Engineer: A loop phenylalanine, following a histidine and a proline, marks this site on a SPOR domain-containing protein from a Cytophagales bacterium.

The target is: MPTTTGYEYQRGGHPFELRTGHHVVVAVFATYEGAERYTARLNYNGYPAAKFGYLSVREQYYVYISYSADDVGQARTERDRVRRINRDQFSKAWVLSVVDRE

The starting nanobody is: QVKLEESGGGLVQAGRSLRLSCAASEHLSSFNAVGWFRQAPGKERESVAVIFMLSGLLSYADSVKGRFTISRDNAKKTLYLQMNSLKPEDTAVYYCAALRSGKKPRASWGQGTQVTVSS

The predicted pose of the binder on its target:
């Protein structure tokens, strides 16, 4: 399903998967260890709300600095804000929308 | 196969505290992550508090930050959740979970313990 802000993916039902909703993603990793280390670095370096989650249909780990359960507009605003204030690191931040499995 | 057993749930008044325990059949350090999840009726299960073993990072849901504290006792193979300033919206079944991961994460779950917070 297309969105105006980025990708939309169905959940695979795994409990450590990304929650349903909108995530401002700043990095994608093929490995658990990469995602955990990067997320920890963000937490230590000014982004204490940074988290990561797994998307089973993609078999990848997504590191995000913001989450909105039901307001994609809020996610887009936050994406644009972090692109502006941290261009060196987050110029390519994007919104990942996750929907329930059907 | 790891076994996880939660205890400590019950009915409590809003504003009070409760401590949950989760006894594991293996050392907690053998997992990539251990944590607490909860599910209220009609809602999807959500992460409450997680310890990530590689980095030591503690991660909390925004709704519980400052009120809940995750901790562990490695010698007892036990994970804890201290829940202070409880609110009715904290009412849920609470589950202990342990994650081993690689390319595909695998989770083991406890049976759950009911926490009901009355007004």
């Amino acid at each position: 399903m297309p969105t105006t802000t980025g990708y939309e993916y169905q959940r695979g039902g795994h409990p450590f998967e990304l929650r349903t909703g909108h995530h401002v993603v700043v990095a994608v990793f093929a490995t658990y260890e990469g995602a955990e280390r990067y997320t920890a670095r963000l937490n230590y370096n000014g982004y204490p709300a940074a988290k990561f989650g797994y998307l089973s249909v993609r078999e990848q780990y997504y590191v995000y600095i913001s989450y909105s359960a039901d307001d994609v507009g809020q996610a887009r605003t936050e994406r644009d804000r972090v692109r502006r204030i941290n261009r060196d690191q987050f110029s390519k931040a994007w919104v990942l929308s996750v929907v329930d499995r059907e | 196969q790891v076994k996880l057993e939660e205890s400590g749930g019950g009915l409590v008044q809003a504003g009070r505290s409760l401590r949950l325990s989760c006894a594991a059949s293996e050392h907690l350090s053998s997992f990539n992550a251990v944590g607490w999840f909860r599910q209220a009726p009609g809602k999807e299960r959500e992460s409450v508090a997680v310890i990530f073993m590689l980095s030591g990072l503690l991660s909390y849901a925004d709704s519980v930050k400052g009120r809940f504290t995750i901790s562990r006792d490695n010698a007892k193979k036990t994970l804890y959740l201290q829940m202070n300033s409880l609110k009715p919206e904290d009412t849920a079944v609470y589950y202990c979970a342990a994650l081993r991961s690689g390319k595909k994460p695998r989770a083991s779950w406890g049976q759950g313990t009911q926490v009901t917070v009355s007004s």

What surrounds that ring?

Analyst: It is target Phe16, and the site also includes a helix running through Tyr32, Glu36 and Asn43, and a strand carrying Lys51 and Phe52. Numbering is sequential along each chain, with no antibody scheme. Every structure and binding effect here is a model's prediction, not a measurement.

Engineer: With the starting nanobody as the template, the first candidate has L54K and A107H. CDR2's Leu54 lies against target Glu33, Glu36 and Arg37, and CDR3's Ala107 against target Pro15. What happens?

Analyst: It ranks worse. His107 reaches target His14 as well as Pro15, but Lys54 only grazes Glu36, and the salt bridge from binder Asp62 to target Lys51 disappears. Neither swap can be blamed separately.

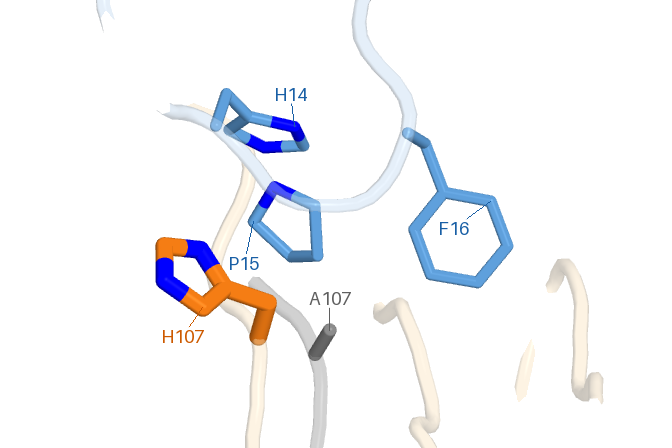
A107H beside target His14, Pro15 and Phe16, with the old side chain gray, the new one orange and target residues blue. In every panel, a dashed line is a polar contact in that particular model; the text follows the consensus of the predictions, so the two can differ.

Engineer: What about F52L? The binder's Phe52, in CDR2, rests on target Glu36 and the target's own Phe52.

Analyst: It is predicted to be neutral, so the template stays. Leucine keeps both partners and adds target Phe16, while binder Phe37 loses that ring. The changes may offset each other.

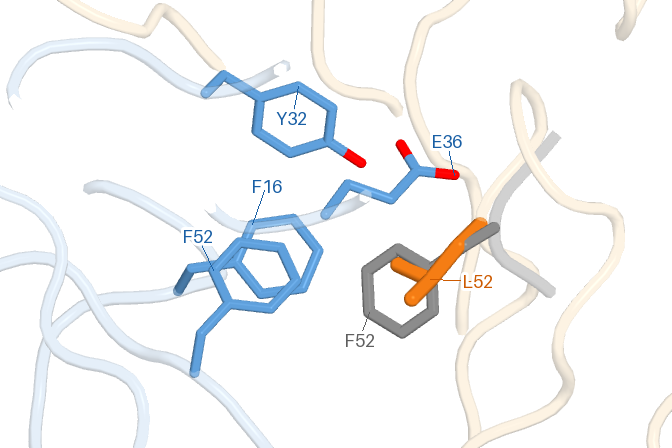
F52L among target Phe16, Tyr32, Glu36 and Phe52.

Engineer: Take L57Q with G102M. Leu57 in CDR2 touches target Asn43, and Gly102 in CDR3 skims target Tyr32 and Tyr61.

Analyst: Predicted affinity decreases sharply. Gln57 spreads over target Ala40, Asn43 and Tyr44, but Met102 finds no stable partner, and the Phe37 packing and Asp62 salt bridge both go. Replacing glycine could restrict the loop, though either swap may be responsible.

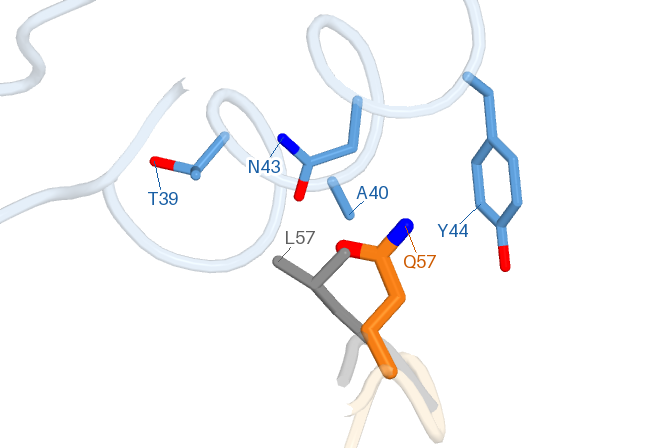
L57Q near target Thr39, Ala40, Asn43 and Tyr44.

Engineer: And F52I, replacing the binder ring that meets target Glu36 and Phe52?

Analyst: That candidate is far less likely to bind, by the model, which cannot place it reliably. Leucine is tolerated in this template, so I suspect shape: isoleucine branches right beside the backbone.

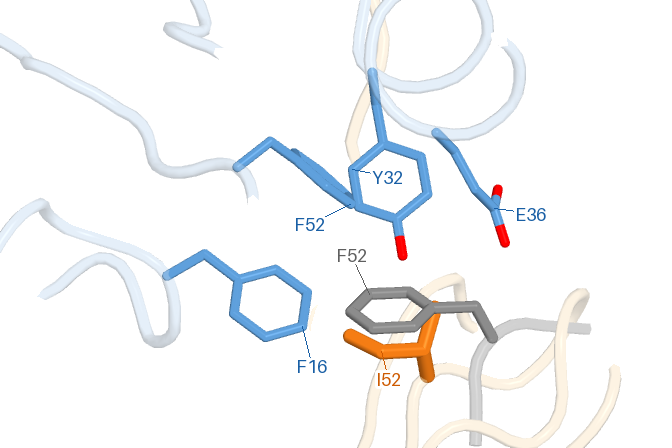
F52I with target Phe16, Tyr32, Glu36 and Phe52.

Engineer: How does L54D fare? Besides lying on the target helix, Leu54 makes a backbone hydrogen bond with its Glu36.

Analyst: The swap is predicted to be deleterious. The packing and hydrogen bond vanish, as does the Asp62 salt bridge. Aspartate puts a negative charge near Glu36, and repulsion plausibly contributes.

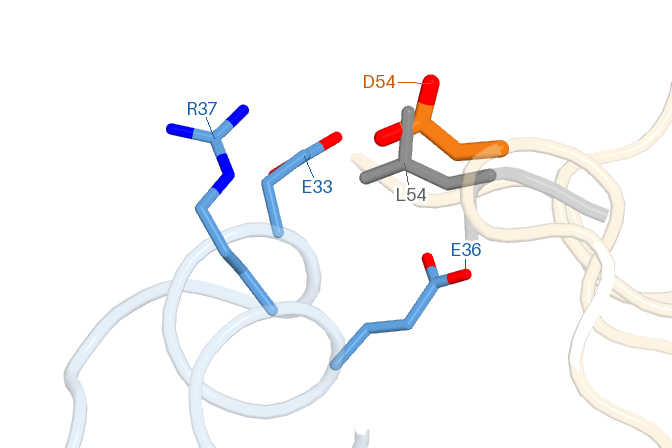
L54D beside target Glu33, Glu36 and Arg37.

Engineer: Suppose that helix-facing leucine takes L54F, together with N32E. CDR1's Asn32 contacts target Tyr32 and shares a backbone hydrogen bond with it.

Analyst: The pair ranks worse. Glu32 preserves both interactions. Phe54 covers the same helix residues as leucine but lacks the bond to Glu36, and the Asp62 salt bridge is absent again. The ring may shift CDR2, but the new charge could also matter.

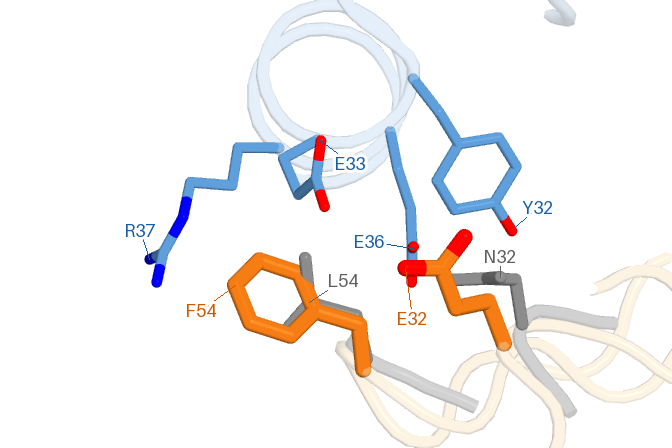
L54F and N32E with target Tyr32, Glu33, Glu36 and Arg37.

Engineer: What does L57M do, where the leucine's only target partner is Asn43?

Analyst: Predicted affinity increases, and this becomes the template. Met57 lies across target Thr39, Ala40 and Asn43. A flexible, unbranched, nonpolar chain probably follows this stretch of helix more closely.

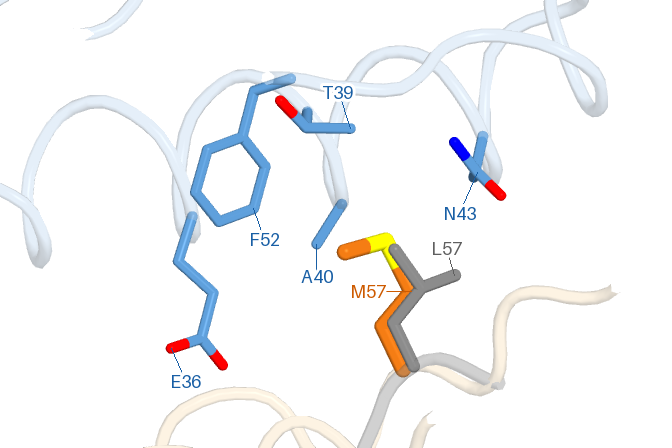
L57M near target Thr39, Ala40 and Asn43.

Engineer: Now L99N. In this template, CDR3's Leu99 nestles against target His14, Pro15, Phe16 and Tyr32.

Analyst: By the model, binding becomes less likely. Asn99 retains only Phe16, and binder Phe37 slips off that ring. A small polar amide seems a poor cover for this cluster of rings.

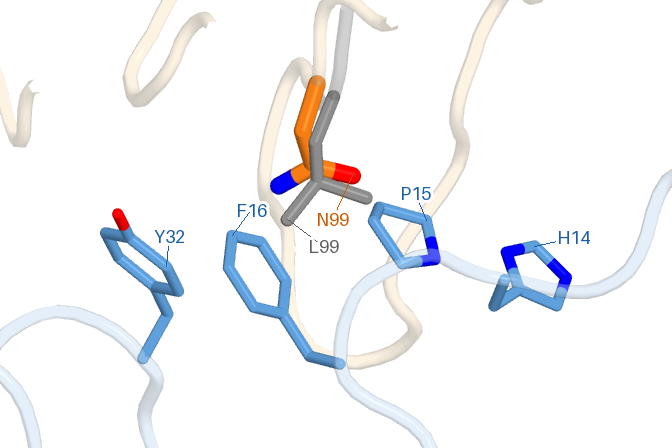
L99N against target His14, Pro15, Phe16 and Tyr32.

Engineer: What if the leucine in that cluster takes L99F, along with S101H? CDR3's Ser101 touches target Tyr32.

Analyst: The ranking hardly moves, so neither is kept. Phe99 meets target Pro15 and Phe16, and His101 stays on Tyr32. Binder Phe37 and Val50 lose Phe16, and Ala107 loses Pro15, so the added bulk may simply displace other packing.

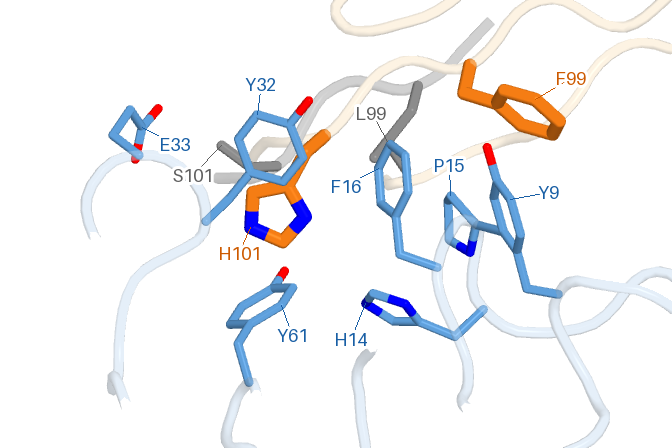
L99F and S101H near target His14, Pro15, Phe16 and Tyr32.

Engineer: Consider S55H. CDR2's Ser55 sits against target Glu36, with both side-chain and backbone hydrogen bonds.

Analyst: It ranks far worse. Histidine touches target Glu36 and Arg37, but the hydrogen bonds are gone. Serine's small hydroxyl apparently suits the carboxylate at a distance the larger ring cannot match.

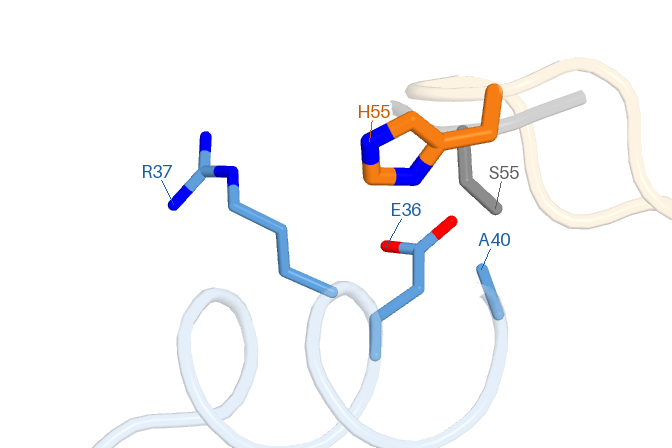
S55H beside target Glu36, Arg37 and Ala40.

Engineer: How about L54I with M57I? Both face the target helix, Leu54 around Glu36 and Met57 along Thr39, Ala40 and Asn43.

Analyst: Together they are predicted to be deleterious. Ile54 reproduces leucine's contacts, while Ile57 trades target Thr39 for Tyr44. Binder Tyr60 loses its backbone hydrogen bond to target Lys51, and binder Phe37 leaves Phe16. The shift at 57 is suggestive, but that swap is not isolated.

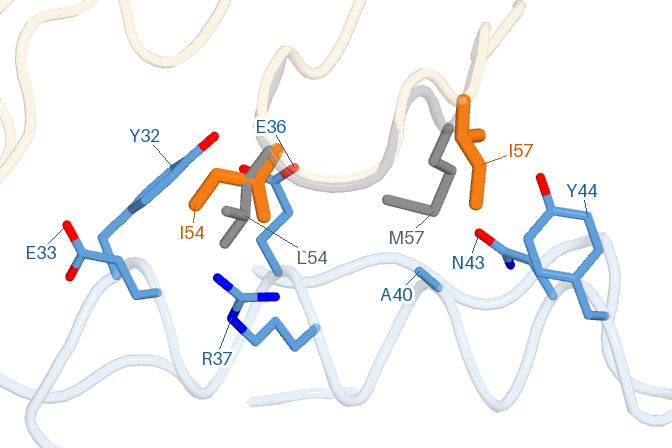
M57I and L54I along target Glu36, Arg37, Ala40, Asn43 and Tyr44.

Engineer: What does F52L do in the Met57 template, where binder Phe52 touches target Phe16, Glu36 and Phe52?

Analyst: Here predicted affinity decreases steeply. Leucine misses Phe16, and Met57 comes away from target Thr39 and Ala40, although binder Pro105 gains target Tyr61. The same swap is neutral alongside Leu57, so methionine's fit may depend on the ring.

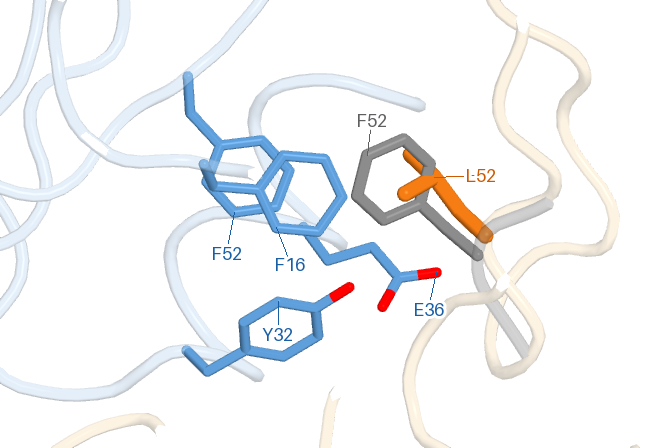
F52L amid target Phe16, Tyr32, Glu36 and Phe52.

Engineer: Take L54R and S59Y, both in CDR2. Leu54 still lies on target Glu33, Glu36 and Arg37, while Ser59 just brushes target Lys51.

Analyst: This candidate is much less likely to bind, by the model, and no dependable arrangement emerges. Either large side chain might crowd the interface, but there are no reliable contacts to tell us.

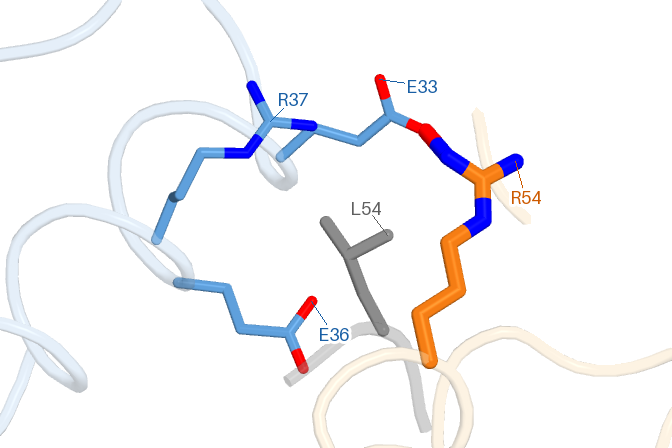
L54R with target Glu33, Glu36 and Arg37.

Engineer: And L54K combined with L99F? One leucine covers the target helix near Glu36, the other the ring cluster around target Phe16.

Analyst: The combination ranks better and becomes the template. Phe99 holds target His14, Pro15, Phe16 and Tyr32, where an aromatic face could fit well. Yet Lys54 gives up its packing and nears the like-charged target Arg37, while binder Phe37 and Pro105 lose contacts. The contacts don't explain the gain, and since neither swap brings one with its earlier partner, credit stays with the pair.

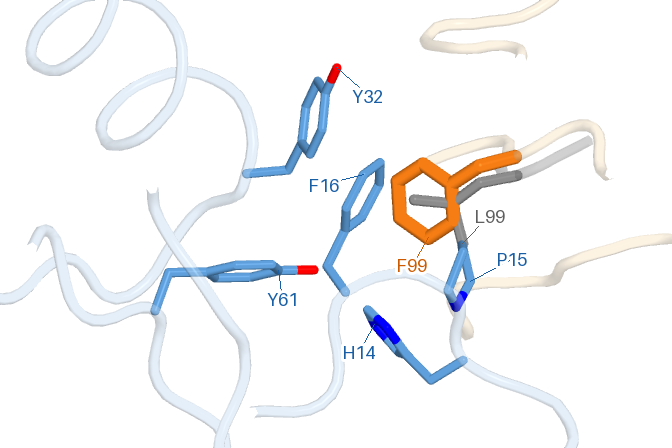
L99F against target His14, Pro15, Phe16 and Tyr32.

Engineer: What about M53F? CDR2's Met53 has only a glancing contact with target Glu36.

Analyst: It is predicted to be beneficial and joins the template. Phe53 is just as peripheral, so the effect is probably indirect, perhaps through loop shape. Binder Lys65 gains a hydrogen bond to the backbone of target Pro48, while binder Asn32 loses its bond to Tyr32 and Trp109 leaves target Gly12.

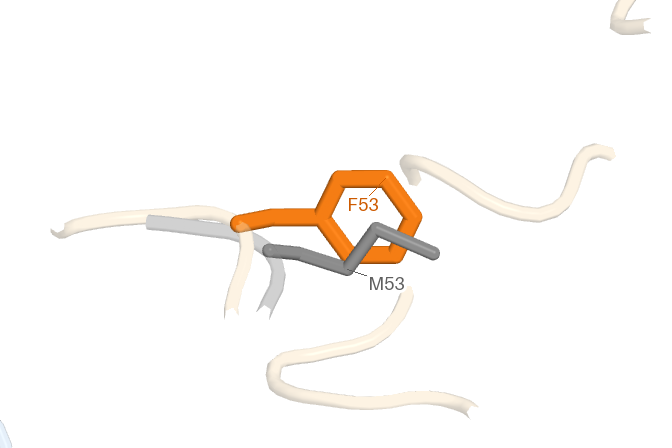
M53F, with no target residue close enough to be drawn.

Engineer: Now F52H with K54I. Binder Phe52 contacts target Phe16, Tyr32, Glu36 and Phe52, and Lys54 scarcely reaches Glu36.

Analyst: Predicted affinity decreases. His52 keeps those partners and hydrogen-bonds to Tyr32, Ile54 restores the helix contacts, and binder Asn32 regains its bond. However, Met57 leaves target Asn43, and binder Tyr60 and Lys65 lose their hydrogen bonds. Local gains may come at the cost of fit farther along.

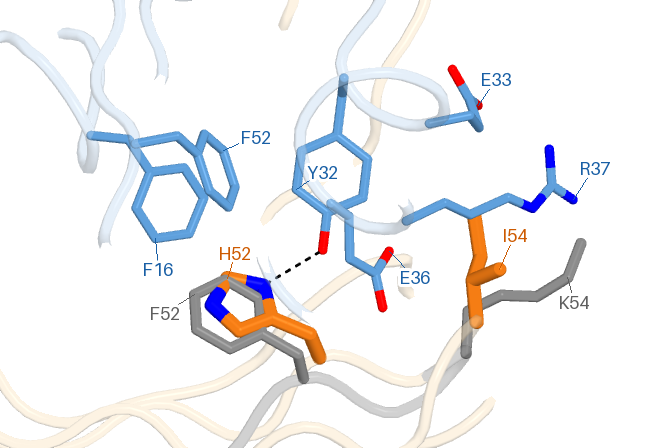
F52H and K54I near target Phe16, Tyr32, Glu36, Arg37 and Phe52.

Engineer: What happens with V50G, given that CDR2's Val50 leans on target Phe16?

Analyst: It ranks worse. Glycine makes no lasting contact, and packing is also lost between binder Phe37 and target Pro15, and between binder Glu44 and target Arg19. Removing the side chain probably leaves a gap beside Phe16.

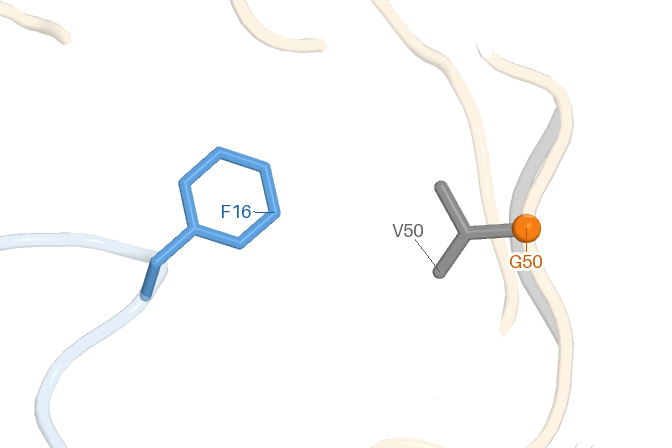
V50G beside target Phe16.

Engineer: And K104H? In this template, CDR3's Lys104 has no consistent target partner.

Analyst: The swap is predicted to be neutral and is not kept. Histidine finds no partner either, which likely explains the indifference, though binder Trp109 regains target Gly12.

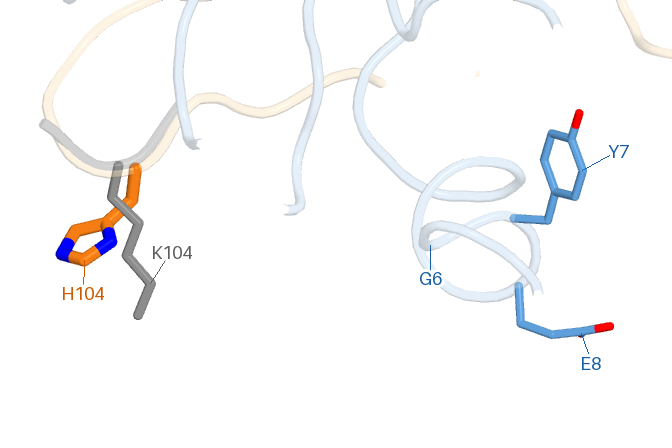
K104H with target Gly6, Tyr7 and Glu8.

Engineer: Which design comes out best overall?

Analyst: The template carrying M53F, L54K, L57M and L99F. It ranks far better than the start, with a confidently predicted interface.

Its sequence is: QVKLEESGGGLVQAGRSLRLSCAASEHLSSFNAVGWFRQAPGKERESVAVIFFKSGMLSYADSVKGRFTISRDNAKKTLYLQMNSLKPEDTAVYYCAAFRSGKKPRASWGQGTQVTVSS

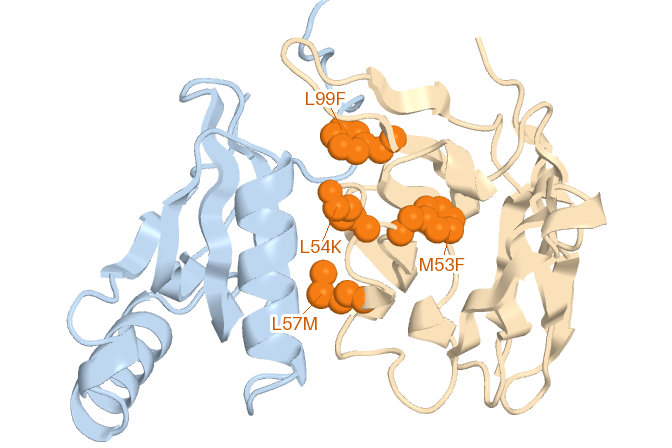
The whole final complex, with the target pale blue, the binder pale orange and the side chains that differ from the start as orange spheres.

Engineer: So what does this target want from a binder?

Analyst: The predictions favor nonpolar cover around target Phe16, supplied by binder Ala33, Val50, Phe52 and Phe99, with Phe37, Ala107 and Trp109 on neighboring Pro15. Along the target helix, they favor a small hydrogen-bonding serine at binder 55 for Glu36 and a flexible methionine at 57 for Thr39, Ala40 and Asn43. Phenylalanine at 53 appears to help indirectly, while Lys54 and Phe99 are supported only as a pair.

The binder's framework supplies polar contacts in the modelled complex: Glu44 to target Thr20, Glu46 to Arg19, Tyr60 and Asp62 to Lys51, and Lys65 to Pro48. The predictions argue against isoleucine at binder 52, or leucine there once Met57 is present, and against aspartate at 54, histidine at 55, asparagine at 99 and glycine at 50. They favor keeping the Phe16 packing and Glu36 hydrogen bonds intact over simply adding contacts.